# Designing a minibinder against guanylate kinase

The target is guanylate kinase from Bacillota, and the sequence shown may be only one domain of it. The binder is a 64-residue minibinder.

Target sequence: MHYNFTMIILVGASASGKTATALKLASKFNLSKAVTSTTRQKRIGECDGVDYFFISKEEFLKRKENNEFVETTIYNNNYYGCGINQVADDKIIVLDPNGLHAFLKLKNRHVVSFLILCDEKKRKERMYSRGDKEEKIVERLRNDVNDFDNKKIGKTDFVVDTSNLSIEETADKIYELYIDKIKSN

Starting binder: QNFFGGFFFLRDPEAALVKVERVLERLEKMLEEAEKNGDYKAAEEILKEFEVFMQERDEVLDRL

Predicted starting complex, target first:
């Protein structure tokens, strides 16, 4: 199997539309979202291989020892990690800056990263229409300035300003850039 | 729990909300099926899980 195509990575500030864009990309272009592995017990209503890959702690630690995860973390006494096998053709993942940096360290994998920009006024309007409390909106906007400063994020393959684009227009733009990128390799 | 993992579902609360809501929709359908079939023990367990995911939904909403 050749890796001519690789995963789409989206990063962006709160309420930038990155999650909705990922969903639109998946549905419109028949792409799939990467699935995280966890040691948390599957609950009634969850689907293995869809919501998570639910694996034992023994299996997780064995795979971690064998370097089979891009990164791992512990939450509420359970392990979570994105398997390297999820870095594959026609996969999408939404990440924060720390997650992006972990994926950019991969060798032998070609990821295509997109920074989703949206002006602060539009993001603030989305937070208000969603019903967020004002003190949380202020805190979120402040944290996003720090977290998505160009100096802290570093370089992504593309920067897409979506302030005047619909979610579908944004997804179309990203897919065009993605296809052009992988064809030039 | 706010900043523990910083992992995928915690790194994107908007996606976590979508996931939790999809689970709640599945539970609702499963509850209807259990009640239709007279499996009231299953229905009771499904309702308990529904409450768990409603609490998770509230926690995710606080992180948006």
């Amino acid at each position: 199997m050749h890796y001519n195509f690789t995963m789409i990575i989206l990063v962006g500030a709160s309420a930038s539309g990155k999650t909705a864009t990922a969903l639109k990309l998946a549905s419109k272009f028949n792409l799939s979202k990467a699935v995280t592995s966890t040691t948390r017990q599957k609950r009634i209503g969850e689907c293995d291989g869809v919501d998570y890959f639910f694996i034992s702690k023994e299996e997780f630690l064995k795979r971690k020892e064998n370097n089979e995860f891009v990164e791992t973390t512990i939450y509420n006494n359970n392990y979570y990690g994105c398997g390297i096998n999820q870095v594959a053709d026609d996969k999408i993942i939404v990440l924060d800056p720390n997650g992006l940096h972990a994926f950019l360290k991969l060798k032998n994998r070609h990821v295509v990263s997109f920074l989703i920009l949206c002006d602060e006024k539009k993001r603030k309007e989305r937070m208000y229409s969603r019903g967020d409390k004002e003190e949380k909106i202020v805190e979120r906007l402040r944290n996003d300035v720090n977290d998505f400063d160009n100096k802290k994020i570093g370089k992504t393959d593309f920067v897409v300003d979506t302030s005047n684009l619909s979610i579908e227009e944004t997804a179309d733009k990203i897919y065009e850039l993605y296809i052009d990128k992988i064809k030039s390799n | 729990q706010n900043f523990f993992g910083g992992f995928f579902f915690l790194r994107d609360p908007e996606a976590a909300l979508v996931k939790v809501e999809r689970v709640l929709e599945r539970l609702e359908k499963m509850l209807e099926e259990a009640e239709k079939n007279g499996d009231y023990k299953a229905a009771e367990e499904i309702l308990k899980e529904f409450e768990v995911f409603m609490q998770e939904r509230d926690e995710v909403l606080d992180r948006l």

Structures and outcomes alike are computed by a model that judges the interface; nothing here has been measured.

## Round 1: V23A and L27E

Should V23A and L27E be made together, recognition of the target is predicted to deteriorate badly. Both residues sit on the binder's middle helix, where V23 rests against the target's G45 and E46, and L27 against I44 and G45. The variant has no reliably modelled placement, so its new contacts can't be read. A plausible reason is that a charged glutamate suits nonpolar I44 poorly, though the pair can't be separated. The starting design remains the current lead.

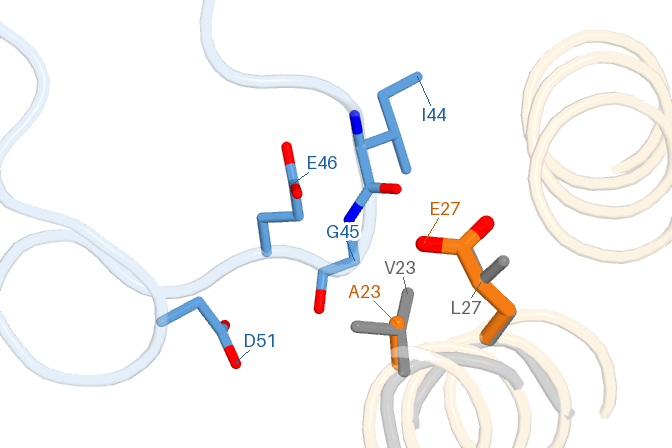
V23A and L27E laid onto the earlier design's pose, old side chains gray, new ones orange, and target residues I44, G45, E46 and D51 blue. These views use one predicted model apiece and draw its polar contacts as dashes; a bond that most other predictions lack is treated as absent in the text.

## Round 2: Q1I and L27N

For the Q1I and L27N variant, the predicted binding affinity declines. Q1, in the N-terminal loop, touches the target's Y75; I1 finds no lasting contact. N27 swaps leucine's contacts with I44 and G45 for a side-chain hydrogen bond to the backbone of I44. Elsewhere, binder D62 gains a salt bridge with K136, while F8 loses C82, I93 and L95. Polar asparagine is probably a weaker match than leucine for the I44 side chain. The lead is unchanged.

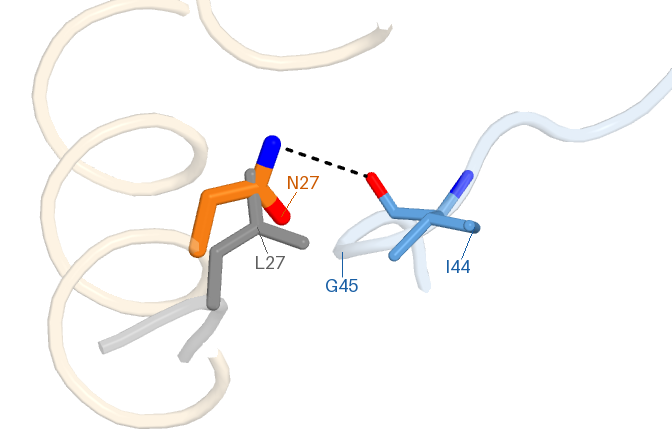
L27N in close-up, with target residues I44 and G45.

## Round 3: F8Q and R26Y

Binding with F8Q and R26Y worsens sharply in the model. F8, on the first helix, sits among the target's T36, C82, I93, L95 and F103, and Q8 holds none of them steadily. On the middle helix, R26 hydrogen-bonds to the backbone of G45, touches C47 and forms a salt bridge with D51; Y26 keeps only contact with G45. Binder R22 picks up a salt bridge with D51, but the prediction still falls. Uncharged tyrosine can't replace arginine's charge pairing, which may be part of the cost. Neither swap is kept.

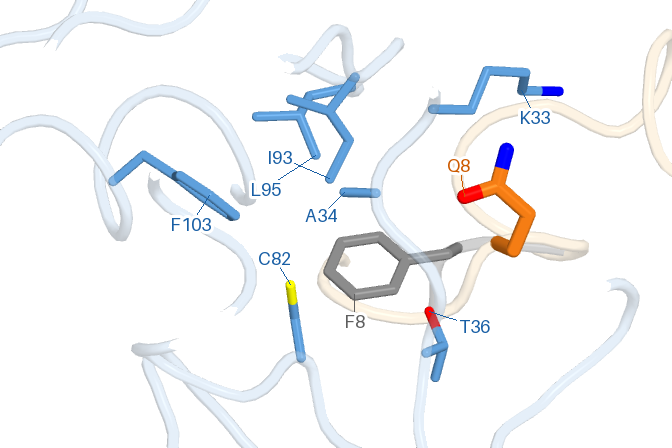
F8Q in close-up, with target residues K33, A34, T36, C82, I93, L95 and F103.

## Round 4: E14M and R26K

Predicted binding verdict, E14M and R26K in the binder: much worsened. E14, on the middle helix, hydrogen-bonds to the backbone of the target's A15, touches T19 and forms a salt bridge with R130. M14 turns instead to A22, L23, K33 and I92. K26 keeps arginine's positive charge, yet retains only the G45 contact. The whole pose shifts, and F8 again loses C82, I93 and L95. Methionine has no charge to offer R130, a likely contributor, but the shift blurs the share of each swap. The lead stays put.

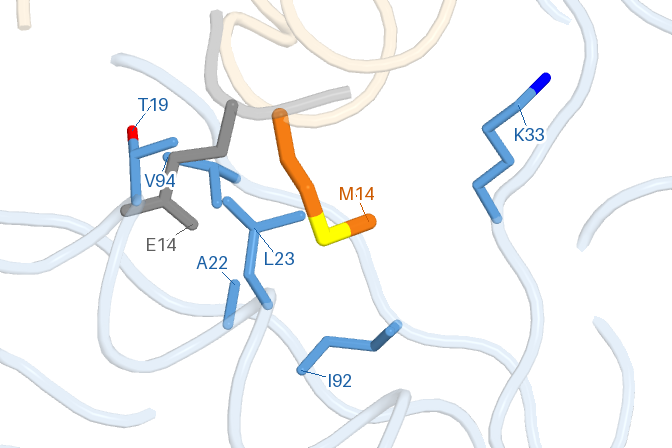
E14M, with the old binder laid onto the new pose and target residues T19, A22, L23, K33, I92 and V94.

## Round 5: V23Y and R63E

The V23Y and R63E variant binds the target much worse, probably, according to the model. V23 lies against G45 and E46 on the target, while R63, near the end of the third helix, only grazes R140. The variant can't be placed reliably, so no new contacts explain the drop. Tyrosine may simply be too bulky for valine's spot. The starting design is still the one to beat.

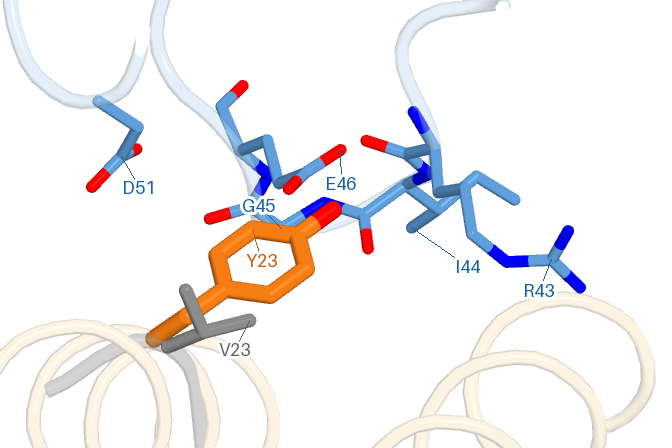
V23Y laid onto the earlier design's pose, with target residues R43, I44, G45, E46 and D51.

## Round 6: Q1M and V23E

Should Q1M and V23E be made, recognition of the target is expected to deteriorate strongly. Q1 gives up its modelled contact with Y75, and V23 its contacts with G45 and E46, with no dependable placement to show what replaces them. At position 23, a glutamate would bring negative charge towards the target's own E46, a plausible source of repulsion. The variant is dropped.

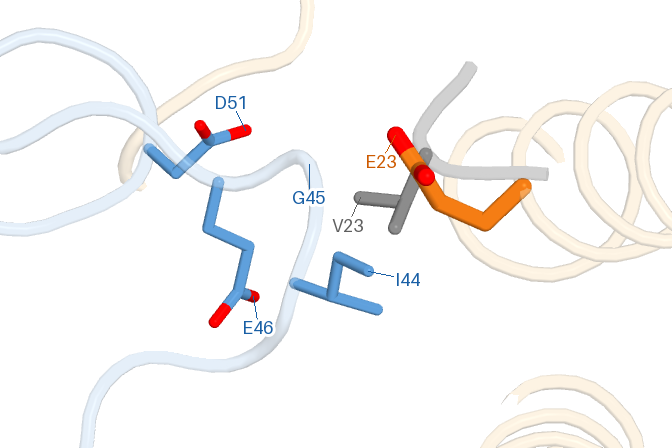
V23E in close-up, with target residues I44, G45, E46 and D51.

## Round 7: V52E and F53T

For the V52E and F53T variant, the modelled binding affinity declines. Both positions are on the third helix: V52 leans on the target's R43, and F53 covers R43 and E46. E52 makes no lasting contact, and T53 has only a slight one with R43. Binder E56 gains a salt bridge with R43, while F8 loses F103. Threonine is much smaller than phenylalanine and has no aromatic face for R43, which may outweigh that new charge pair. The lead is unchanged.

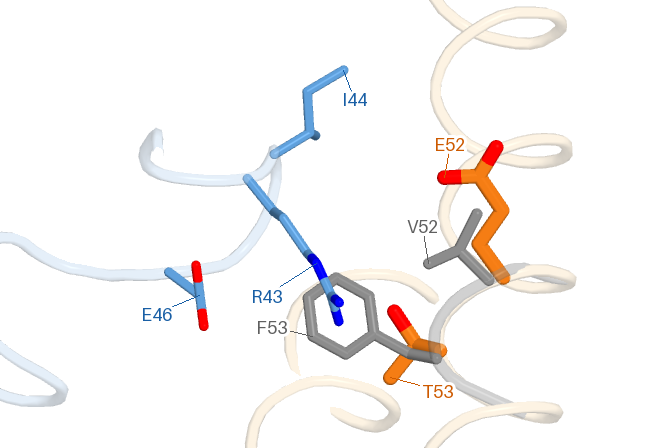
V52E and F53T in close-up, with target residues R43, I44 and E46.

## Round 8: F7Y and F53W

Binding with F7Y and F53W improves, by the model's prediction. F7, on the first helix, contacts T73 and Y80; Y7 contacts T36, E71 and C82 instead. W53 holds the same target residues as F53 did, R43 and E46. Binder F3 gains R43, although F8 loses C82, I93 and L95. Tryptophan's larger aromatic surface may cover R43 better, but the two swaps came together and the credit can't be divided. Both are carried forward, and this design becomes the current lead.

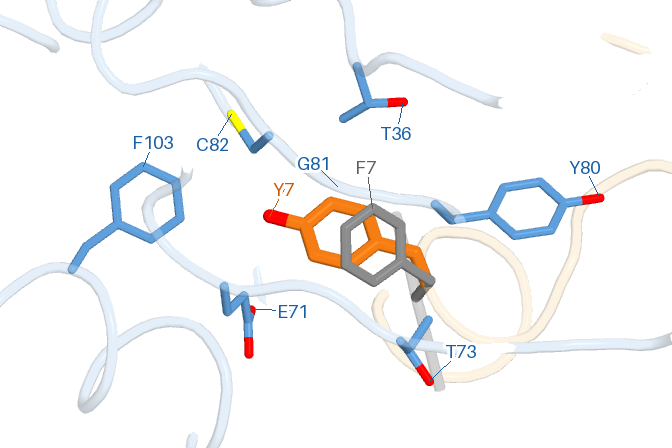
F7Y in close-up, with target residues T36, E71, T73, Y80, G81, C82 and F103.

## Round 9: E14D and R26E

Predicted binding verdict, E14D and R26E in the binder: much worsened against the new lead. D14 keeps E14's salt bridges with K18 and R130 and its contact with T19, but loses the hydrogen bond to the backbone of A15. E26 holds nothing steadily, where R26 had G45, C47 and D51. The pose shifts as well, costing F3 its contact with R43, V18 its contact with L23 and L27 its contact with G45. Glutamate carries the same charge as D51, so repulsion there is a reasonable suspect. Neither swap is kept.

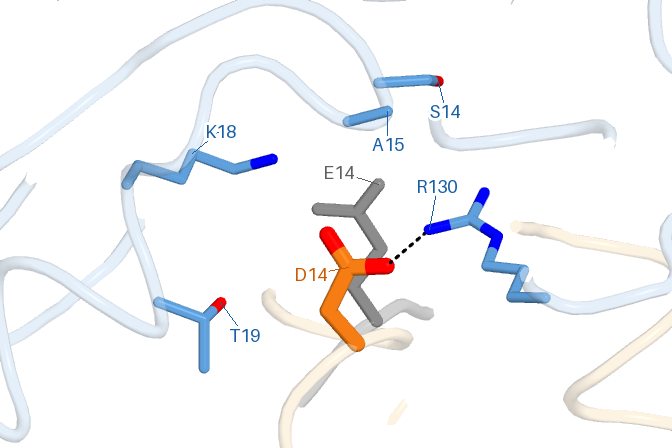
E14D in close-up, with target residues S14, A15, K18, T19 and R130.

## Round 10: G6M and Y7L

The G6M and Y7L variant binds the target about equally, probably, in the model's view. Position 6, on the first helix, has no steady target contact with either residue. L7 gives up T36, E71 and C82 for a light touch on T73, and F3 loses R43. The contacts don't explain why so little changes in the prediction; perhaps Y7 adds little here. With no gain, the lead stays as it was.

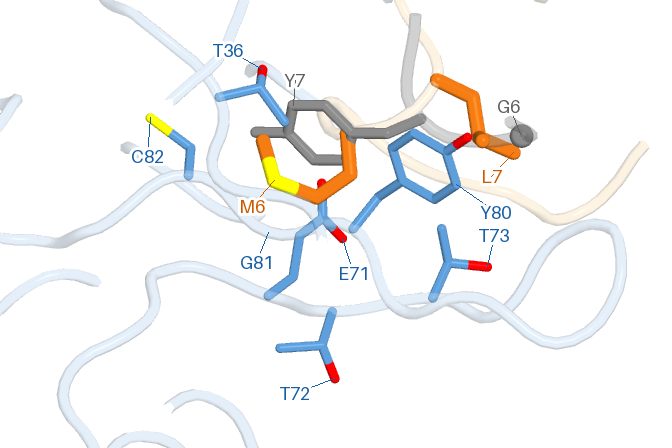
G6M and Y7L in close-up, with target residues T36, E71, T72, T73, Y80, G81 and C82.

## Round 11: M30Y and W53F

Should M30Y and W53F be made, recognition of the target is predicted to deteriorate. M30, on the middle helix, sits against the target's I44, while Y30 has only slight contact with I44 and G45. F53 still reaches R43 and E46, and F3 loses R43. Phenylalanine's smaller aromatic surface may matter, although the change at position 30 could equally be responsible. The lead keeps M30 and W53.

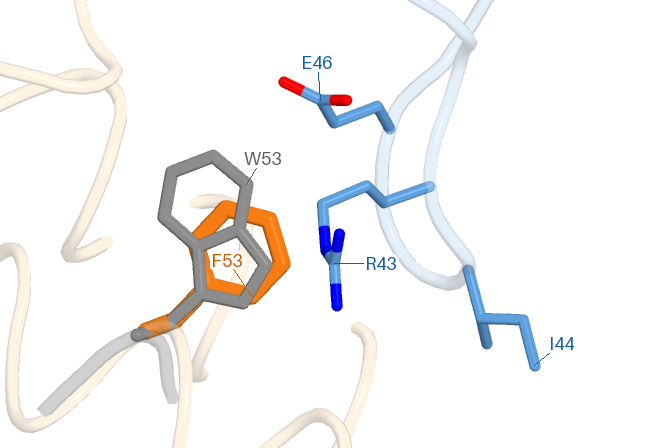
W53F in close-up, with target residues R43, I44 and E46.

## Round 12: A15M and Q55E

For the A15M and Q55E variant, the predicted binding affinity improves. A15, on the binder's middle helix, only grazes T19 and K33; M15 settles firmly against T19, L23 and K33. Position 55, on the third helix, has no steady target contact before or after. In the loop, F3 moves from R43 to Y75, and F4 gains contact with R40 plus a hydrogen bond from its own backbone to that residue. Methionine's longer nonpolar side chain suits L23, a likely source of the gain, though Q55E was never tested apart. Both swaps are carried forward into a new current lead.

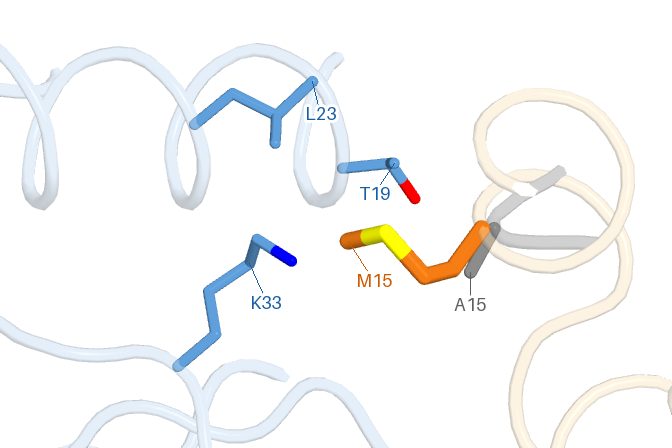
A15M in close-up, with target residues T19, L23 and K33.

## Round 13: L10F and R63A

Binding with L10F and R63A holds, according to the prediction. L10, on the first helix, brushes T73 and D96, whereas F10 rests on Y75, a sensible aromatic partner. A63 makes only slight contact with R140. Why the added contact at Y75 brings no predicted benefit isn't clear from the model. The lead remains in place.

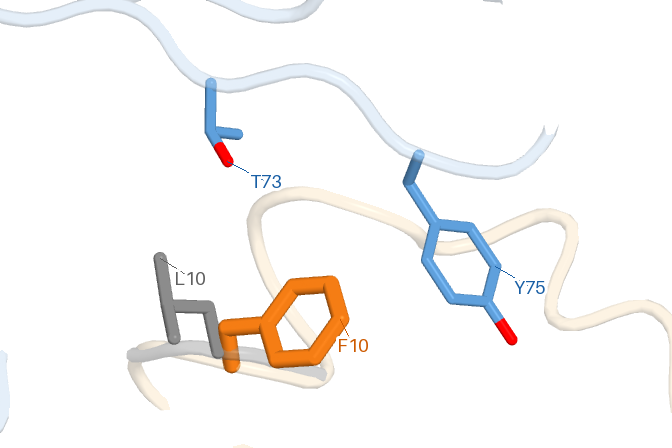
L10F in close-up, with target residues T73 and Y75.

## Round 14: F8Q and E49Q

Predicted binding verdict, F8Q and E49Q in the binder: worsened. In this lead F8 only skims T36 and Y52, and Q8 does much the same with K33 and Y52. E49, on the third helix, contacts R43 and I44 and forms a salt bridge with R43; Q49 keeps I44 alone. Neutral glutamine can't form that salt bridge, a likely part of the loss, though F8Q may contribute. Neither swap is adopted.

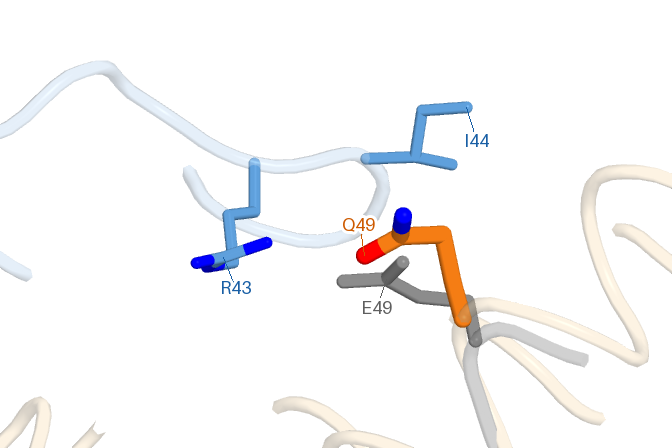
E49Q in close-up, with target residues R43 and I44.

## Round 15: F3M and V23N

The F3M and V23N variant binds the target much worse, probably, by the model's estimate. F3, in the N-terminal loop, rests on Y75; M3 lightly meets A26 and K33. N23 trades valine's contact with G45 for a faint one with I44. The loop also loses backbone hydrogen bonds from Q1 to N76 and from F4 to R40, while Y7 gains I93 and L95. Methionine lacks the aromatic ring that F3 offers Y75, but V23N may be just as much to blame. The lead is unchanged.

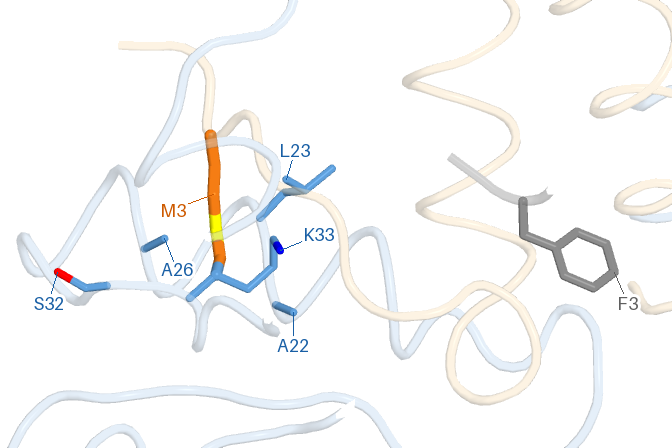
F3M, with the old binder laid onto the new pose and target residues A22, L23, A26, S32 and K33.

## Round 16: R22Y and W53Y

Should R22Y and W53Y be made, recognition of the target is expected to deteriorate greatly. R22, on the middle helix, lies near the target's K33, a like charge, so removing it might look helpful; Y22 gains only a faint contact with L23. Y53 keeps R43 but loses E46. Tyrosine's smaller aromatic surface could explain part of the drop, but these few contacts hardly account for its size. The lead keeps R22 and W53.

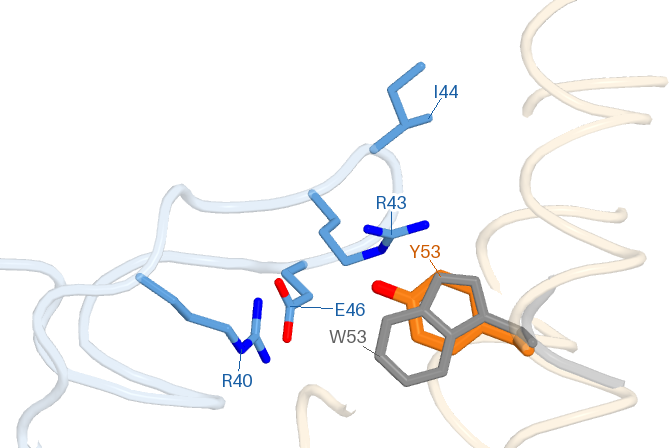
W53Y in close-up, with target residues R40, R43, I44 and E46.

## Round 17: R26D and E49Q

For the R26D and E49Q variant, the computed binding affinity declines steeply. D26 has no steady partner, and Q49 keeps I44 but not R43. The pose shifts: binder R22 takes over a salt bridge with D51 and a side-chain hydrogen bond to the backbone of G45, while the loop loses contacts with N76, Y75 and R40. An aspartate facing D51 sets like charges near each other, a probable handicap that R22 doesn't make good. The variant is set aside.

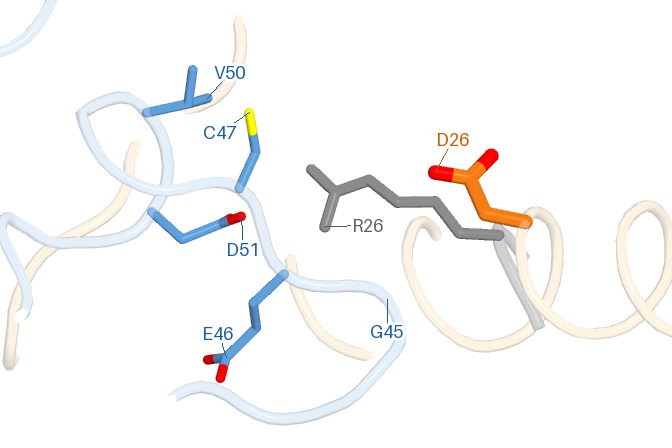
R26D in close-up, with target residues G45, E46, C47, V50 and D51.

## Round 18: L27Q and E49V

Binding with L27Q and E49V worsens markedly in the model. Q27 has only a slight contact with G45, having lost I44. V49 still meets I44 but gives up R43 and the salt bridge. W53 gains a side-chain hydrogen bond to the backbone of I44, and F3 returns to R43, yet the loop loses N76, Y75 and its side-chain contact with R40. Valine has no charge to pair with R43, which probably contributes alongside the change at L27. The lead stands.

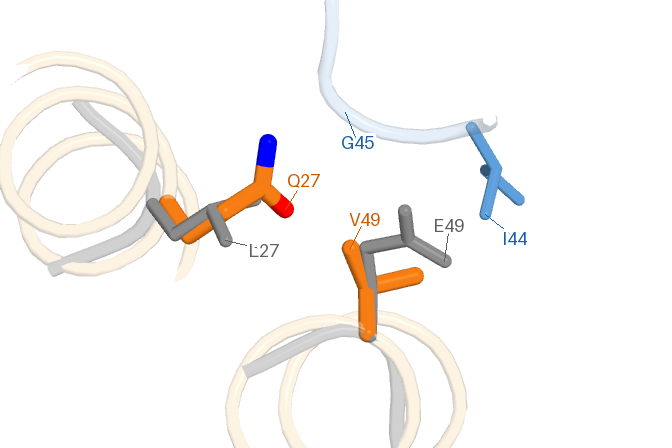
L27Q and E49V, with the old binder laid onto the new pose and target residues I44 and G45.

## The overall best

The best design overall is the lead from round 12: the starting binder plus F7Y, F53W, A15M and Q55E. It is predicted to bind better than the start, through a confidently modelled interface.

Final binder: QNFFGGYFFLRDPEMALVKVERVLERLEKMLEEAEKNGDYKAAEEILKEFEVWMEERDEVLDRL

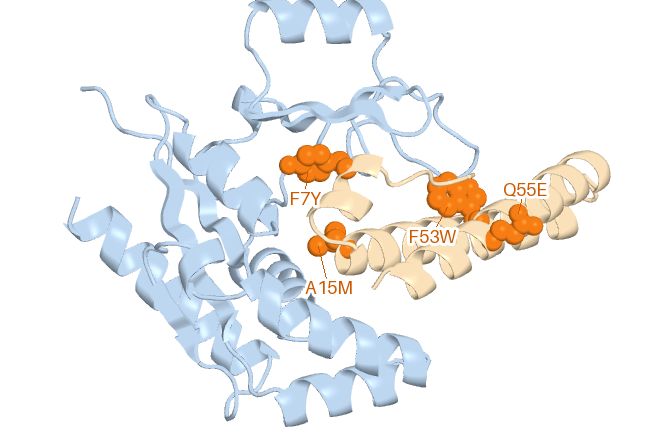
The whole final complex, target pale blue and binder pale orange, with the side chains that differ from the start as orange spheres.

## What this target wants from a binder

The predictions favor a middle helix that carries most of the interface. At position 26 they favor arginine, which reaches G45, C47 and D51: tyrosine, lysine, glutamate and aspartate all came with large predicted losses. Valine at 23 looks similarly hard to replace, whether by something smaller, larger, polar or charged. Leucine at 27 suits I44 and G45 better than the polar or charged residues tried. Every one of these swaps had a partner, so the pattern is suggestive rather than proven.

At the other end of that helix, the predictions favor glutamate at 14, facing K18, T19 and R130, and a long nonpolar side chain such as methionine at 15, against T19, L23 and K33.

On the third helix, R43 calls for two things: a negative charge at 49 and a broad aromatic at 53, with tryptophan the best supported. The first helix seems more forgiving at positions 7 and 10, but R11, with its salt bridges to E71 and D96, and D12, which hydrogen-bonds to T19, were never varied; their value is inferred from contacts alone. In the loop, F3 against Y75 and F4 against R40 and R43 look worth keeping.

What to avoid is negative charge facing E46 or D51, polar side chains over I44, and the loss of charge partners for R43 and R130. A new hydrogen bond or salt bridge nearby did not rescue the prediction when such contacts went missing.